# Shaping a minibinder against a sulfurtransferase

The target, a sulfurtransferase from Acetobacteraceae: MGLPKWRAESRKLESGPAELKPTGSFPTNFQAAMVRNRADIEQNLNTKGEIVVDARSNARFTGEAAEPRQGMRSGHVPGAISLPFSDLLRSNQTMHDPATLLTLFEARGVGASAKPVTMCGSGVTGAVLTLGLARAGLPIGALYDGSWAEWGGATDTPIERTA

The starting binder, 69 residues long: DEDDDDPLSPEELKAFKKKLKAKFEEAEGDEDPDEAKAYPAIFNIVVEFQENGDPNRRFRQVLRFFLAQ

Predicted structure:
């Protein structure tokens, strides 16, 4: 019962000293491991140790559709795969069940041993992919928070087009 | 114990909601109206996972990650 757990002051006291033993703090390196910056993505172009997963529409990924921001190049990070965030959602805006999500990710090469890096246009919809990975029981990987706004807005980053 | 994460407090969830809305409005105002359309979905997913008592540690890590942004 949830109420006794969070209101059980005597229960907290009984287990507090043993559970307060510092076995390890939540490390700040865990937070750093969940974020990628532009240099990390550039390095990954060569090492290929992580798979960049792009949550934008497929038409923006391929370069078929123009970017909504003025001056933004069209395309995707070289080697990235396309998984639009809307593919994770049912028509009523709920997320698909775990088995469906697993199928969607595996079809793009994102399985149990993958090291995904999610991205999108400005860092918002990549979260949908991260939540989908968690629900599917897959590694949640990292987020490239600069996303296409940074990569496609730069003048010296490489891009690919499929269209 | 060593993998145990505290659940988000009501205050932390409220702060997360505010941060998500602010990023949503920034995206709508500045650069990417298609991403701005994702806010209802992201918010509903987060609320559903948190309020239905799903104690999935990975889900809480994702929430705390977004809260820290």
């Amino acid at each position: 019962m949830g109420l006794p757990k969070w209101r059980a002051e005597s229960r907290k006291l009984e287990s507090g000293p043993a559970e307060l033993k510092p076995t390890g703090s939540f490390p700040t390196n865990f937070q750093a491991a969940m974020v990628r910056n532009r240099a990390d993505i550039e390095q990954n172009l060569n090492t290929k140790g992580e798979i960049v997963v792009d949550a934008r529409s497929n038409a923006r990924f391929t370069g078929e559709a123009a970017e909504p921001r003025q001056g933004m190049r069209s395309g995707h990070v070289p080697g990235a795969i396309s998984l639009p965030f809307s593919d994770l959602l049912r028509s009523n805006q709920t997320m698909h069940d775990p088995a469906t999500l697993l199928t969607l990710f595996e079809a793009r090469g994102v399985g149990a041993s993958a090291k995904p890096v999610t991205m999108c246009g400005s860092g918002v919809t990549g979260a949908v992919l991260t939540l989908g990975l968690a629900r599917a029981g897959l590694p949640i990987g990292a987020l490239y928070d600069g996303s296409w706004a940074e990569w496609g807005g730069a003048t010296d980053t490489p891009i690919e087009r499929t269209a | 114990d060593e993998d145990d994460d505290d659940p988000l407090s009501p205050e932390e969830l409220k702060a997360f909601k505010k941060k998500l809305k602010a990023k949503f409005e920034e995206a709508e105002g500045d650069e990417d109206p298609d991403e701005a359309k994702a806010y209802p979905a992201i918010f509903n997913i987060v609320v559903e996972f948190q309020e239905n008592g799903d104690p999935n540690r990975r889900f809480r890590q994702v929430l705390r990650f977004f809260l820290a942004q």

The site combines a polar loop around target Ser122, a largely hydrophobic helix running from Val124 to Arg135, and neighbouring residues such as Phe85 and Met95. The binder meets it mainly with its second and third helices.

Every structure and binding effect here is predicted by computation, and none is measured. Each mutant carries substitutions in the binder and is compared with the working design, the best one so far.

## The Ser122 loop and its surroundings

Is the E35R mutant predicted to bind more strongly or more weakly than the starting design? Neither; it comes out equivalent. Binder Glu35 packs against target Cys120, Gly121, Ser122 and Thr125 and hydrogen-bonds into that loop. Arginine gives this up and only grazes target Phe85, while the binder shifts to bring its Asp34 onto Phe85 and its Ile42 onto target Leu131. The hydrogen bonds appear replaceable.

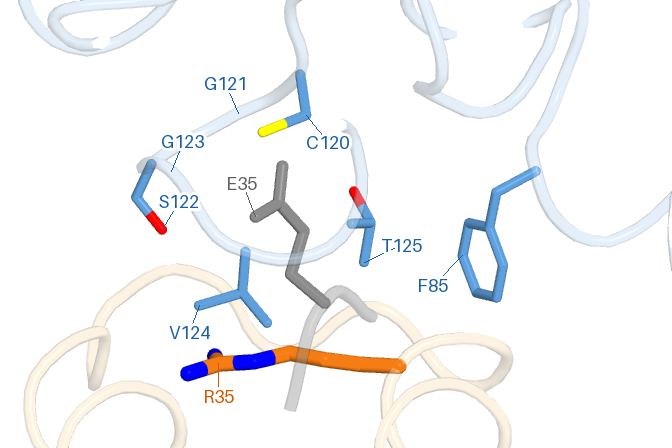
E35R near target Phe85 and Cys120 to Thr125, with the old side chain gray, the new one orange and target residues blue. Each close-up shows one of several predicted models, with close polar atoms joined by dashes; a bond that most other predictions lack is treated as absent in the text.

Where does D4F fall in the predictions: stronger, weaker or unchanged? Unchanged. Asp4, in the binder's tail, has no lasting contact. Phenylalanine rests on target Phe26 and Pro27, but the pose moves and binder Glu35 loses part of its hold on the loop.

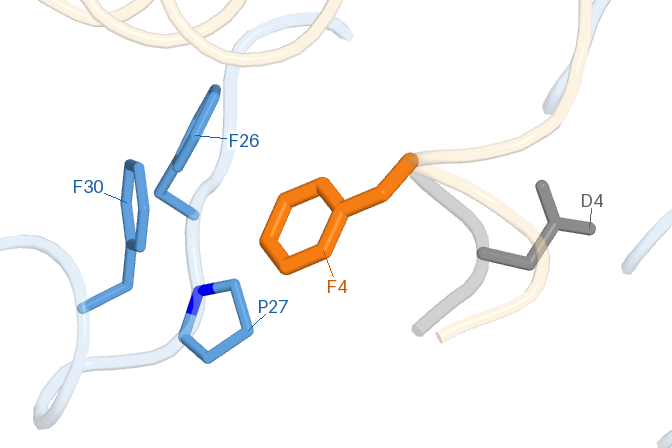
D4F with target Phe26, Pro27 and Phe30.

Would I regret ordering A27N with V62A? Not really; predicted binding is unchanged. Binder position 27, previously out of contact, now hydrogen-bonds to target Ser122, while shortening Val62 nearly removes its packing against target Thr130, Leu131 and Ile140. Gain and loss may cancel.

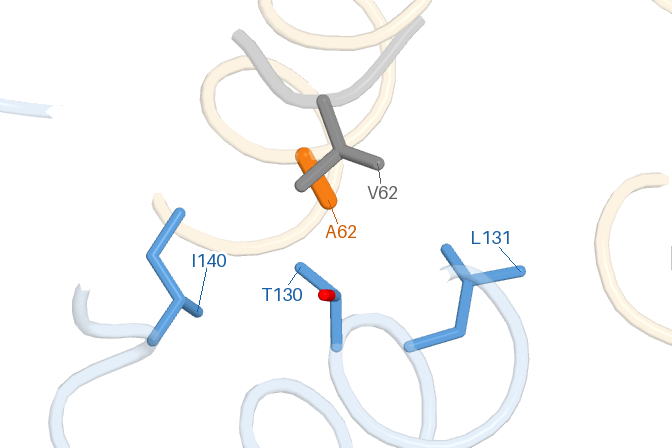
V62A with target Thr130, Leu131 and Ile140.

My budget covers only predicted improvements, so does E35P with Q61N qualify? It doesn't; predicted binding goes down, and no reliable pose emerges. Proline lacks the hydrogen-bonding carboxylate of binder Glu35 and can distort a helix. Since arginine is tolerated there, distortion is the likelier problem, though replacing binder Gln61, which brushes target Phe30 and Ile140, may contribute.

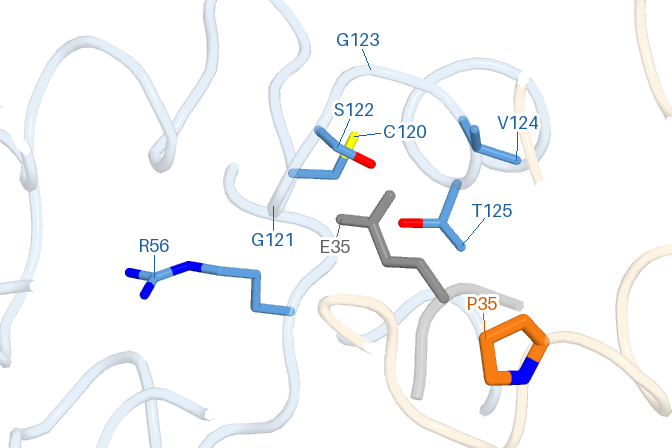
E35P laid onto the earlier pose, with target Arg56 and Cys120 to Thr125.

Following K23I and A38N, how does the mutant compare with the working design? It is predicted to bind far worse, and its placement is uncertain. Binder Lys23 only skims target Val124, whereas Ala38 sits against target Phe85. A larger, polar asparagine may fit poorly beside that ring, but neither substitution is tested alone.

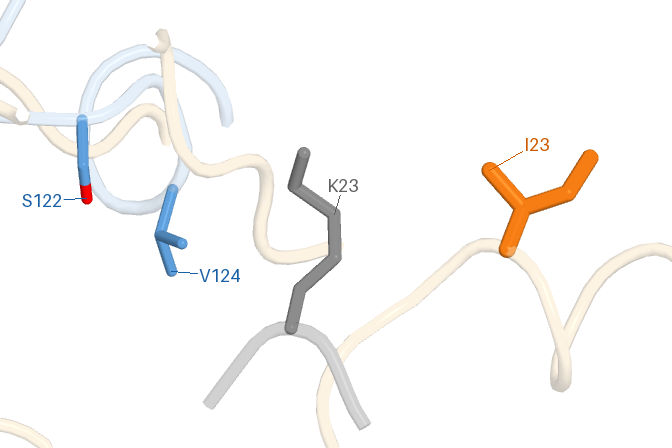
K23I laid onto the earlier pose, with target Ser122 and Val124.

What happens to predicted affinity with D4G and K23L? It holds steady. Binder position 4 stays out of contact, and leucine skims target Val124 just as lysine does. Position 23 thus accepts a hydrophobic residue, which casts more suspicion on A38N in the previous mutant.

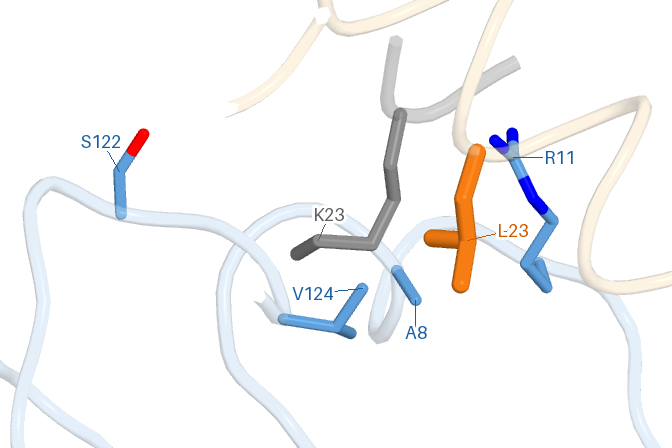
K23L with target Ala8, Arg11, Ser122 and Val124.

Does E35K with K37M make a stronger or a weaker predicted binder? A stronger one, and it becomes the working design. Binder Lys35 gives up the loop hydrogen bonds and only brushes target Ser122. Position 37, without steady contact as lysine, now lays methionine on target Phe85, and binder Ile42 and Phe65 gain target Leu131 and Phe30 respectively. Methionine suits an aromatic face and may drive the gain, but the pair is not separated.

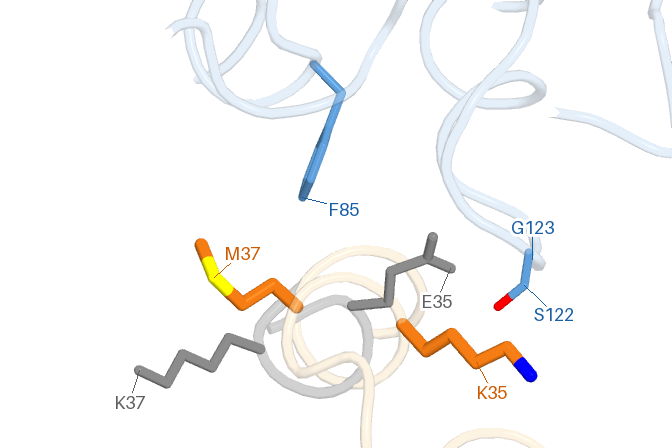
E35K and K37M with target Phe85, Ser122 and Gly123, the old binder laid onto the new pose.

## The helix around Leu131

Which bin does I45L belong in: stronger, weaker or no change? Stronger, by prediction, and it is carried forward. Binder Ile45 packs against target Met95 and Leu131; leucine keeps both and also reaches Arg135. The two side chains are the same size, so the benefit probably comes from shape or from leucine's greater ease in a helix.

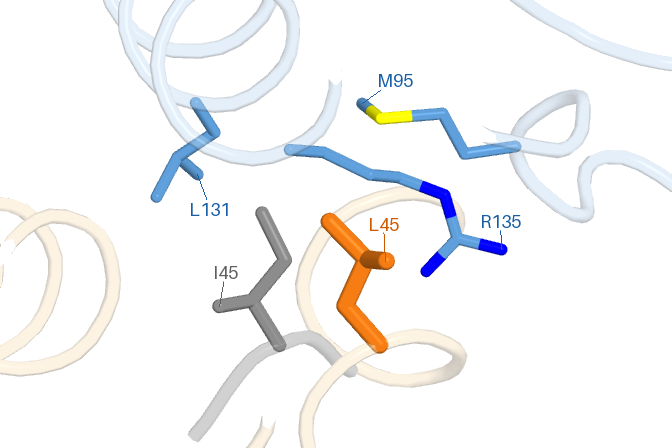
I45L with target Met95, Leu131 and Arg135.

Is A22F with E31W an order I'd regret? Probably; predicted binding gets much worse, with no dependable pose. Binder Ala22 has no steady target contact, while Glu31 forms a salt bridge with target Arg69 that tryptophan cannot make. That loss, or the bulk of two new aromatic side chains, could be responsible.

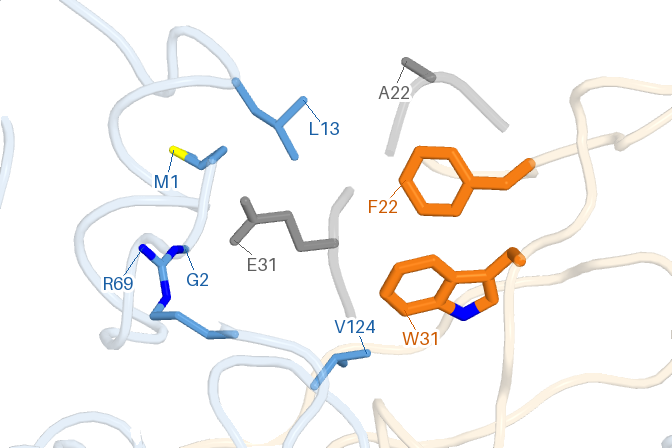
E31W and A22F laid onto the earlier pose, with target Met1, Gly2, Leu13, Arg69 and Val124.

If I pay only for predicted gains, does P40Q with F66I make the cut? It does; predicted binding rises, and both substitutions are kept. Binder Pro40 hardly reaches target Gln93, whereas glutamine packs against Gln93 and Trp6 and may also steady helix 2. Binder Ile66 retains phenylalanine's contact with target Ala127 and adds Leu131. As the pose shifts, binder Met37 gains target Leu89, while Asp32 and Asp34 lose their salt bridges to target Arg60. Packing seems to outweigh those charge pairs, though neither substitution can take sole credit.

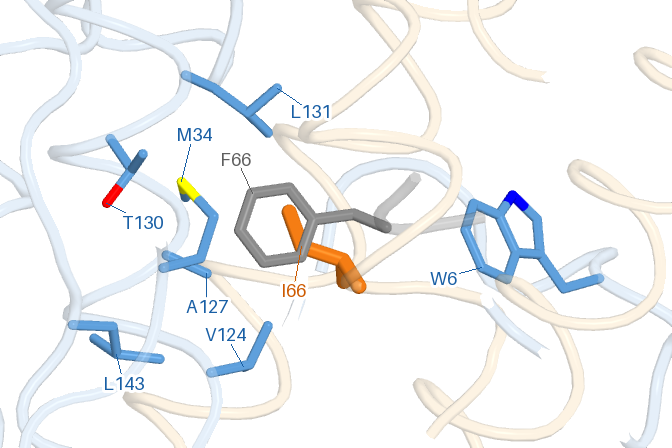
F66I with nearby target residues including Ala127, Thr130 and Leu131.

After F24M and L45A, how does binding compare with the working design? It is predicted to be comparable. Binder position 24 loses target Trp6, and Ala45 keeps only a faint touch on target Leu131, letting go of Met95 and Arg135. Binder Leu63 takes over from Ile66 on Leu131, but the contacts do not explain why these losses cost so little.

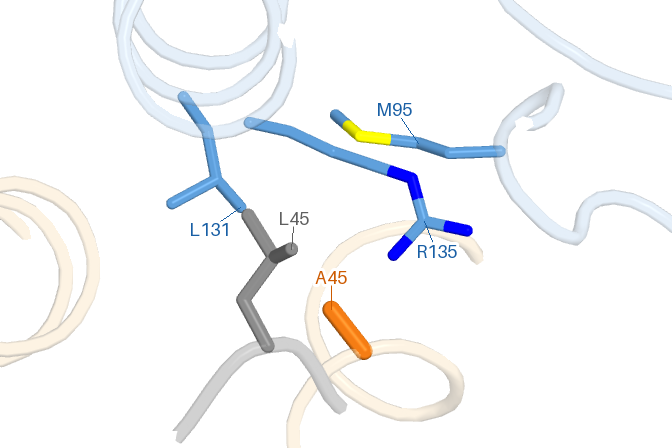
L45A with target Met95, Leu131 and Arg135.

How does predicted affinity respond to F59M? It rises, and this mutant becomes the working design. Binder Phe59 contacts target Leu131, Ala134 and Arg135. Methionine keeps only the latter two, while binder Arg58 settles onto Ala134. A slimmer, flexible side chain may let helix 3 seat better, even while touching less.

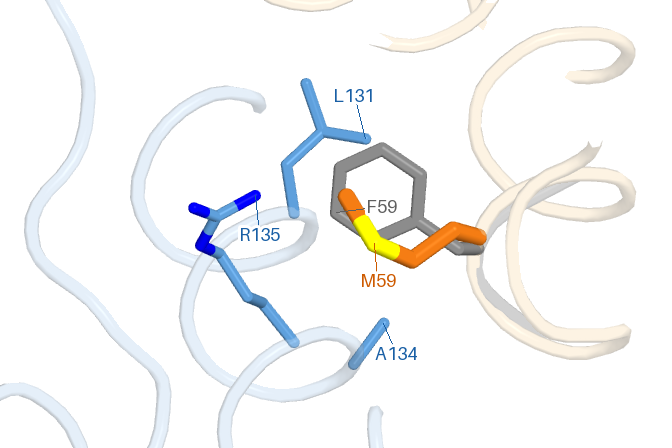
F59M with target Leu131, Ala134 and Arg135.

## The binder's tail and the flanks of the site

Is D3Y with A41G predicted to be stronger or weaker? Neither; it is equivalent. Binder Tyr3 finds target Phe26, where aspartate has no steady partner. Removing the methyl group of binder Ala41 reduces its packing on target Leu89 to a graze.

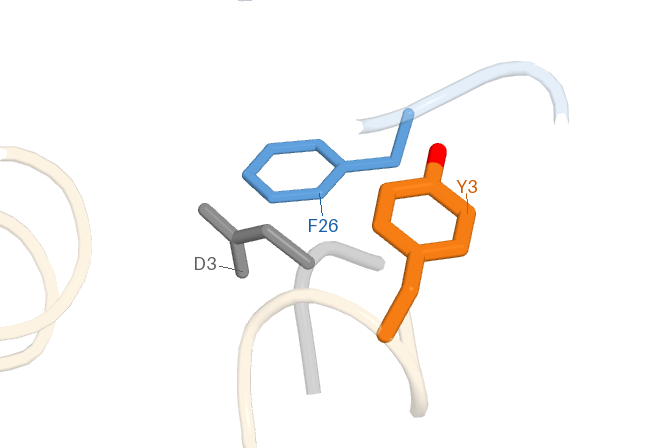
D3Y with target Phe26, the old binder laid onto the new pose.

Where do the predictions place D3Y alone: stronger, weaker or unchanged? Unchanged. This time the tyrosine makes no lasting contact, suggesting that the tail's encounter with target Phe26 is incidental.

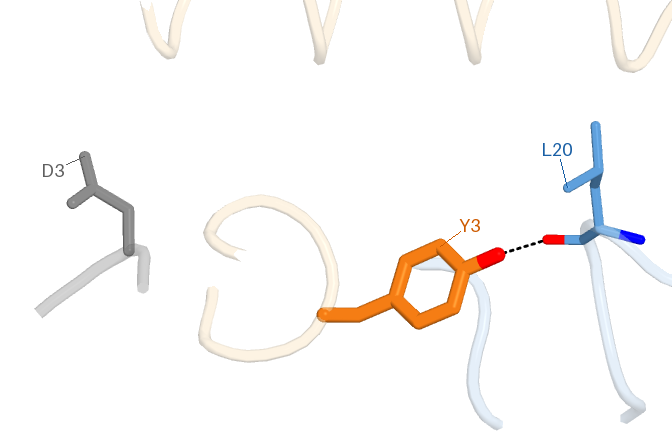
D3Y with target Leu20, the old binder laid onto the new pose.

Would ordering D4N with Q61M be a cause for regret? Not really; predicted binding stays level. Binder position 4 remains free, and methionine at 61 packs on target Phe30 as glutamine does. Making this edge contact more hydrophobic adds nothing evident.

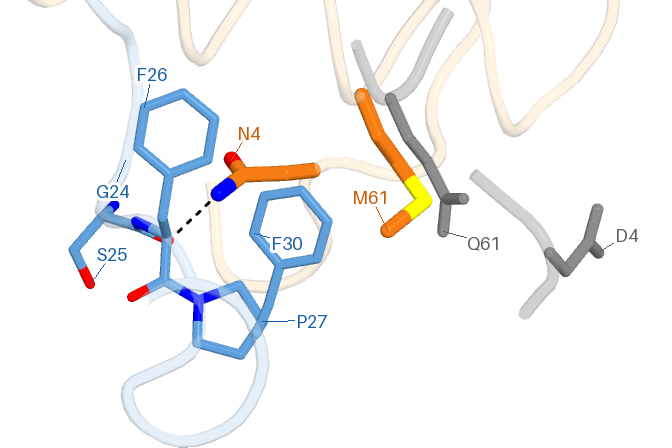
Q61M and D4N with target Gly24 to Pro27 and Phe30.

Does A15L with K17Q earn a place in a budget reserved for improvements? It doesn't; predicted binding is flat. Binder position 15 loses its slight touch on target Leu20, and position 17 has no steady contact either way. This stretch of helix 1 seems peripheral.

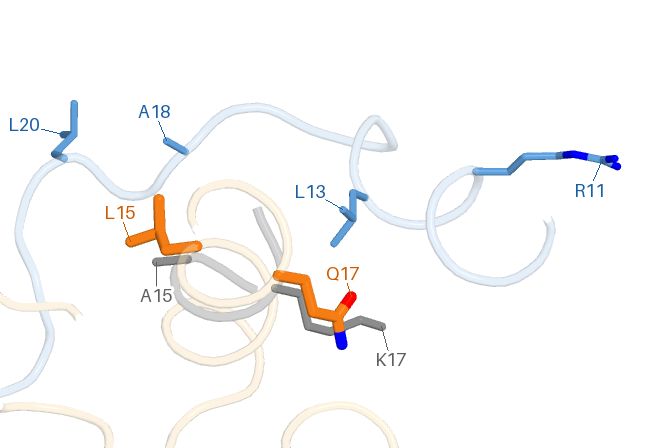
K17Q and A15L with target Arg11, Leu13, Ala18 and Leu20.

With A41F and L45V, how does the mutant stand against the working design? It is predicted to bind worse. Binder Phe41 extends beyond target Leu89 to Thr94, Met95 and Val128, while Val45 keeps Met95 but loses Leu131. Binder Met37 also leaves target Leu89, and Ala38 leaves Phe85. Because position 45 tolerates alanine in an earlier mutant, the large ring may be wedging helix 2 away, although valine's poor fit to helices could contribute.

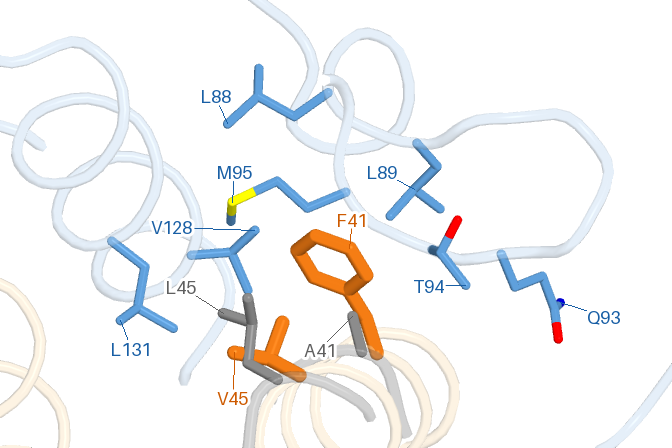
A41F and L45V with target residues including Leu89, Thr94, Met95, Val128 and Leu131.

What does D34K do to predicted affinity? It holds steady. Binder Asp34 no longer pairs with target Arg60, and lysine packs on target Phe85 just as aspartate does. Charge seems to matter little here in this pose.

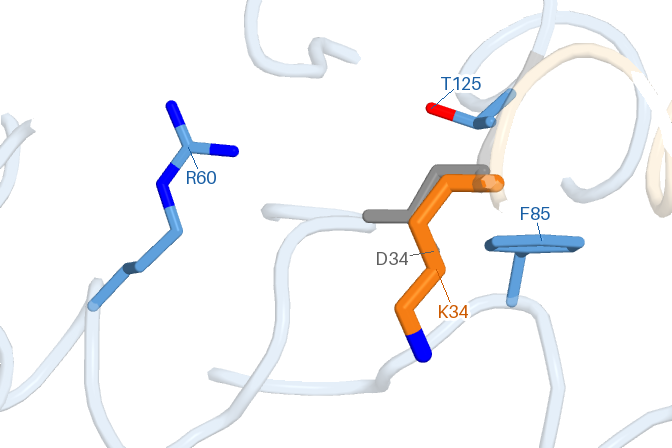
D34K with target Arg60, Phe85 and Thr125.

Is K21R with R58N a stronger or a weaker predicted binder? Neither; it performs about equally. Binder position 21 loses target Trp6. Asn58 preserves arginine's packing on target Ala134 and Ile140 but drops its hydrogen bond to the Leu138 backbone, while binder Met59 gains target Leu131. Neither lost contact appears essential.

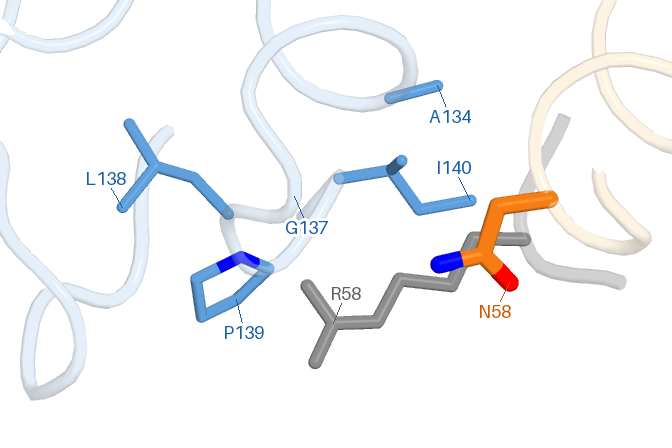
R58N with target Ala134 and Gly137 to Ile140.

## What this target wants

The best design carries E35K, K37M, P40Q, I45L, F59M and F66I. It is predicted to bind far better than the start, with a confidently modelled interface.

Its sequence: DEDDDDPLSPEELKAFKKKLKAKFEEAEGDEDPDKAMAYQAIFNLVVEFQENGDPNRRMRQVLRFILAQ

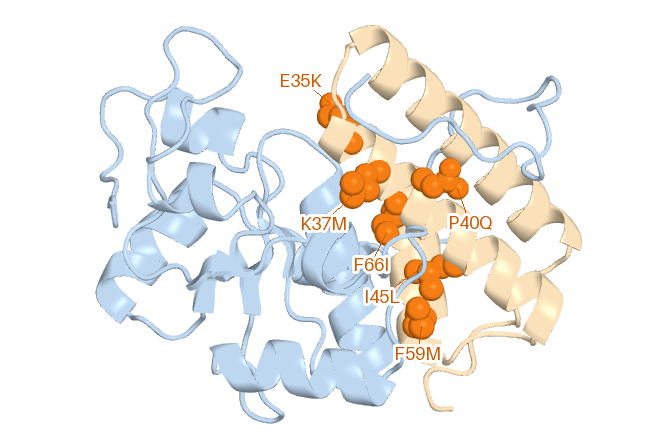
The final complex, with the target pale blue, the binder pale orange and side chains that differ from the start as orange spheres.

The predictions favor well-fitted hydrophobic packing along two binder helices. On helix 2, Met37 covers target Phe85 and Leu89, Ala38 and Ala41 fit close against the surface, Gln40 meets target Gln93, and Ile42 and Leu45 lie against target Val128, Leu131 and Met95. Leucine beats isoleucine at 45, although alanine is tolerated in one pairing.

On helix 3, the predictions favor flexible methionine over phenylalanine at 59, beside target Ala134 and Arg135. Aliphatic Val62 and Ile66 flank target Leu131, while aromatic Phe65 covers target Phe30, Met34 and Val35. Polar contacts line the rim, including binder Glu48 with target Arg135, but the original hydrogen bonds to the target's Ser122 loop and salt bridges to its Arg60 appear dispensable.

Changes to the binder's tail bring no predicted gain. The predictions argue against proline at 35, larger side chains at 38 and 41, and bulky aromatics at 22 and 31, though each warning comes from a mutant with two substitutions.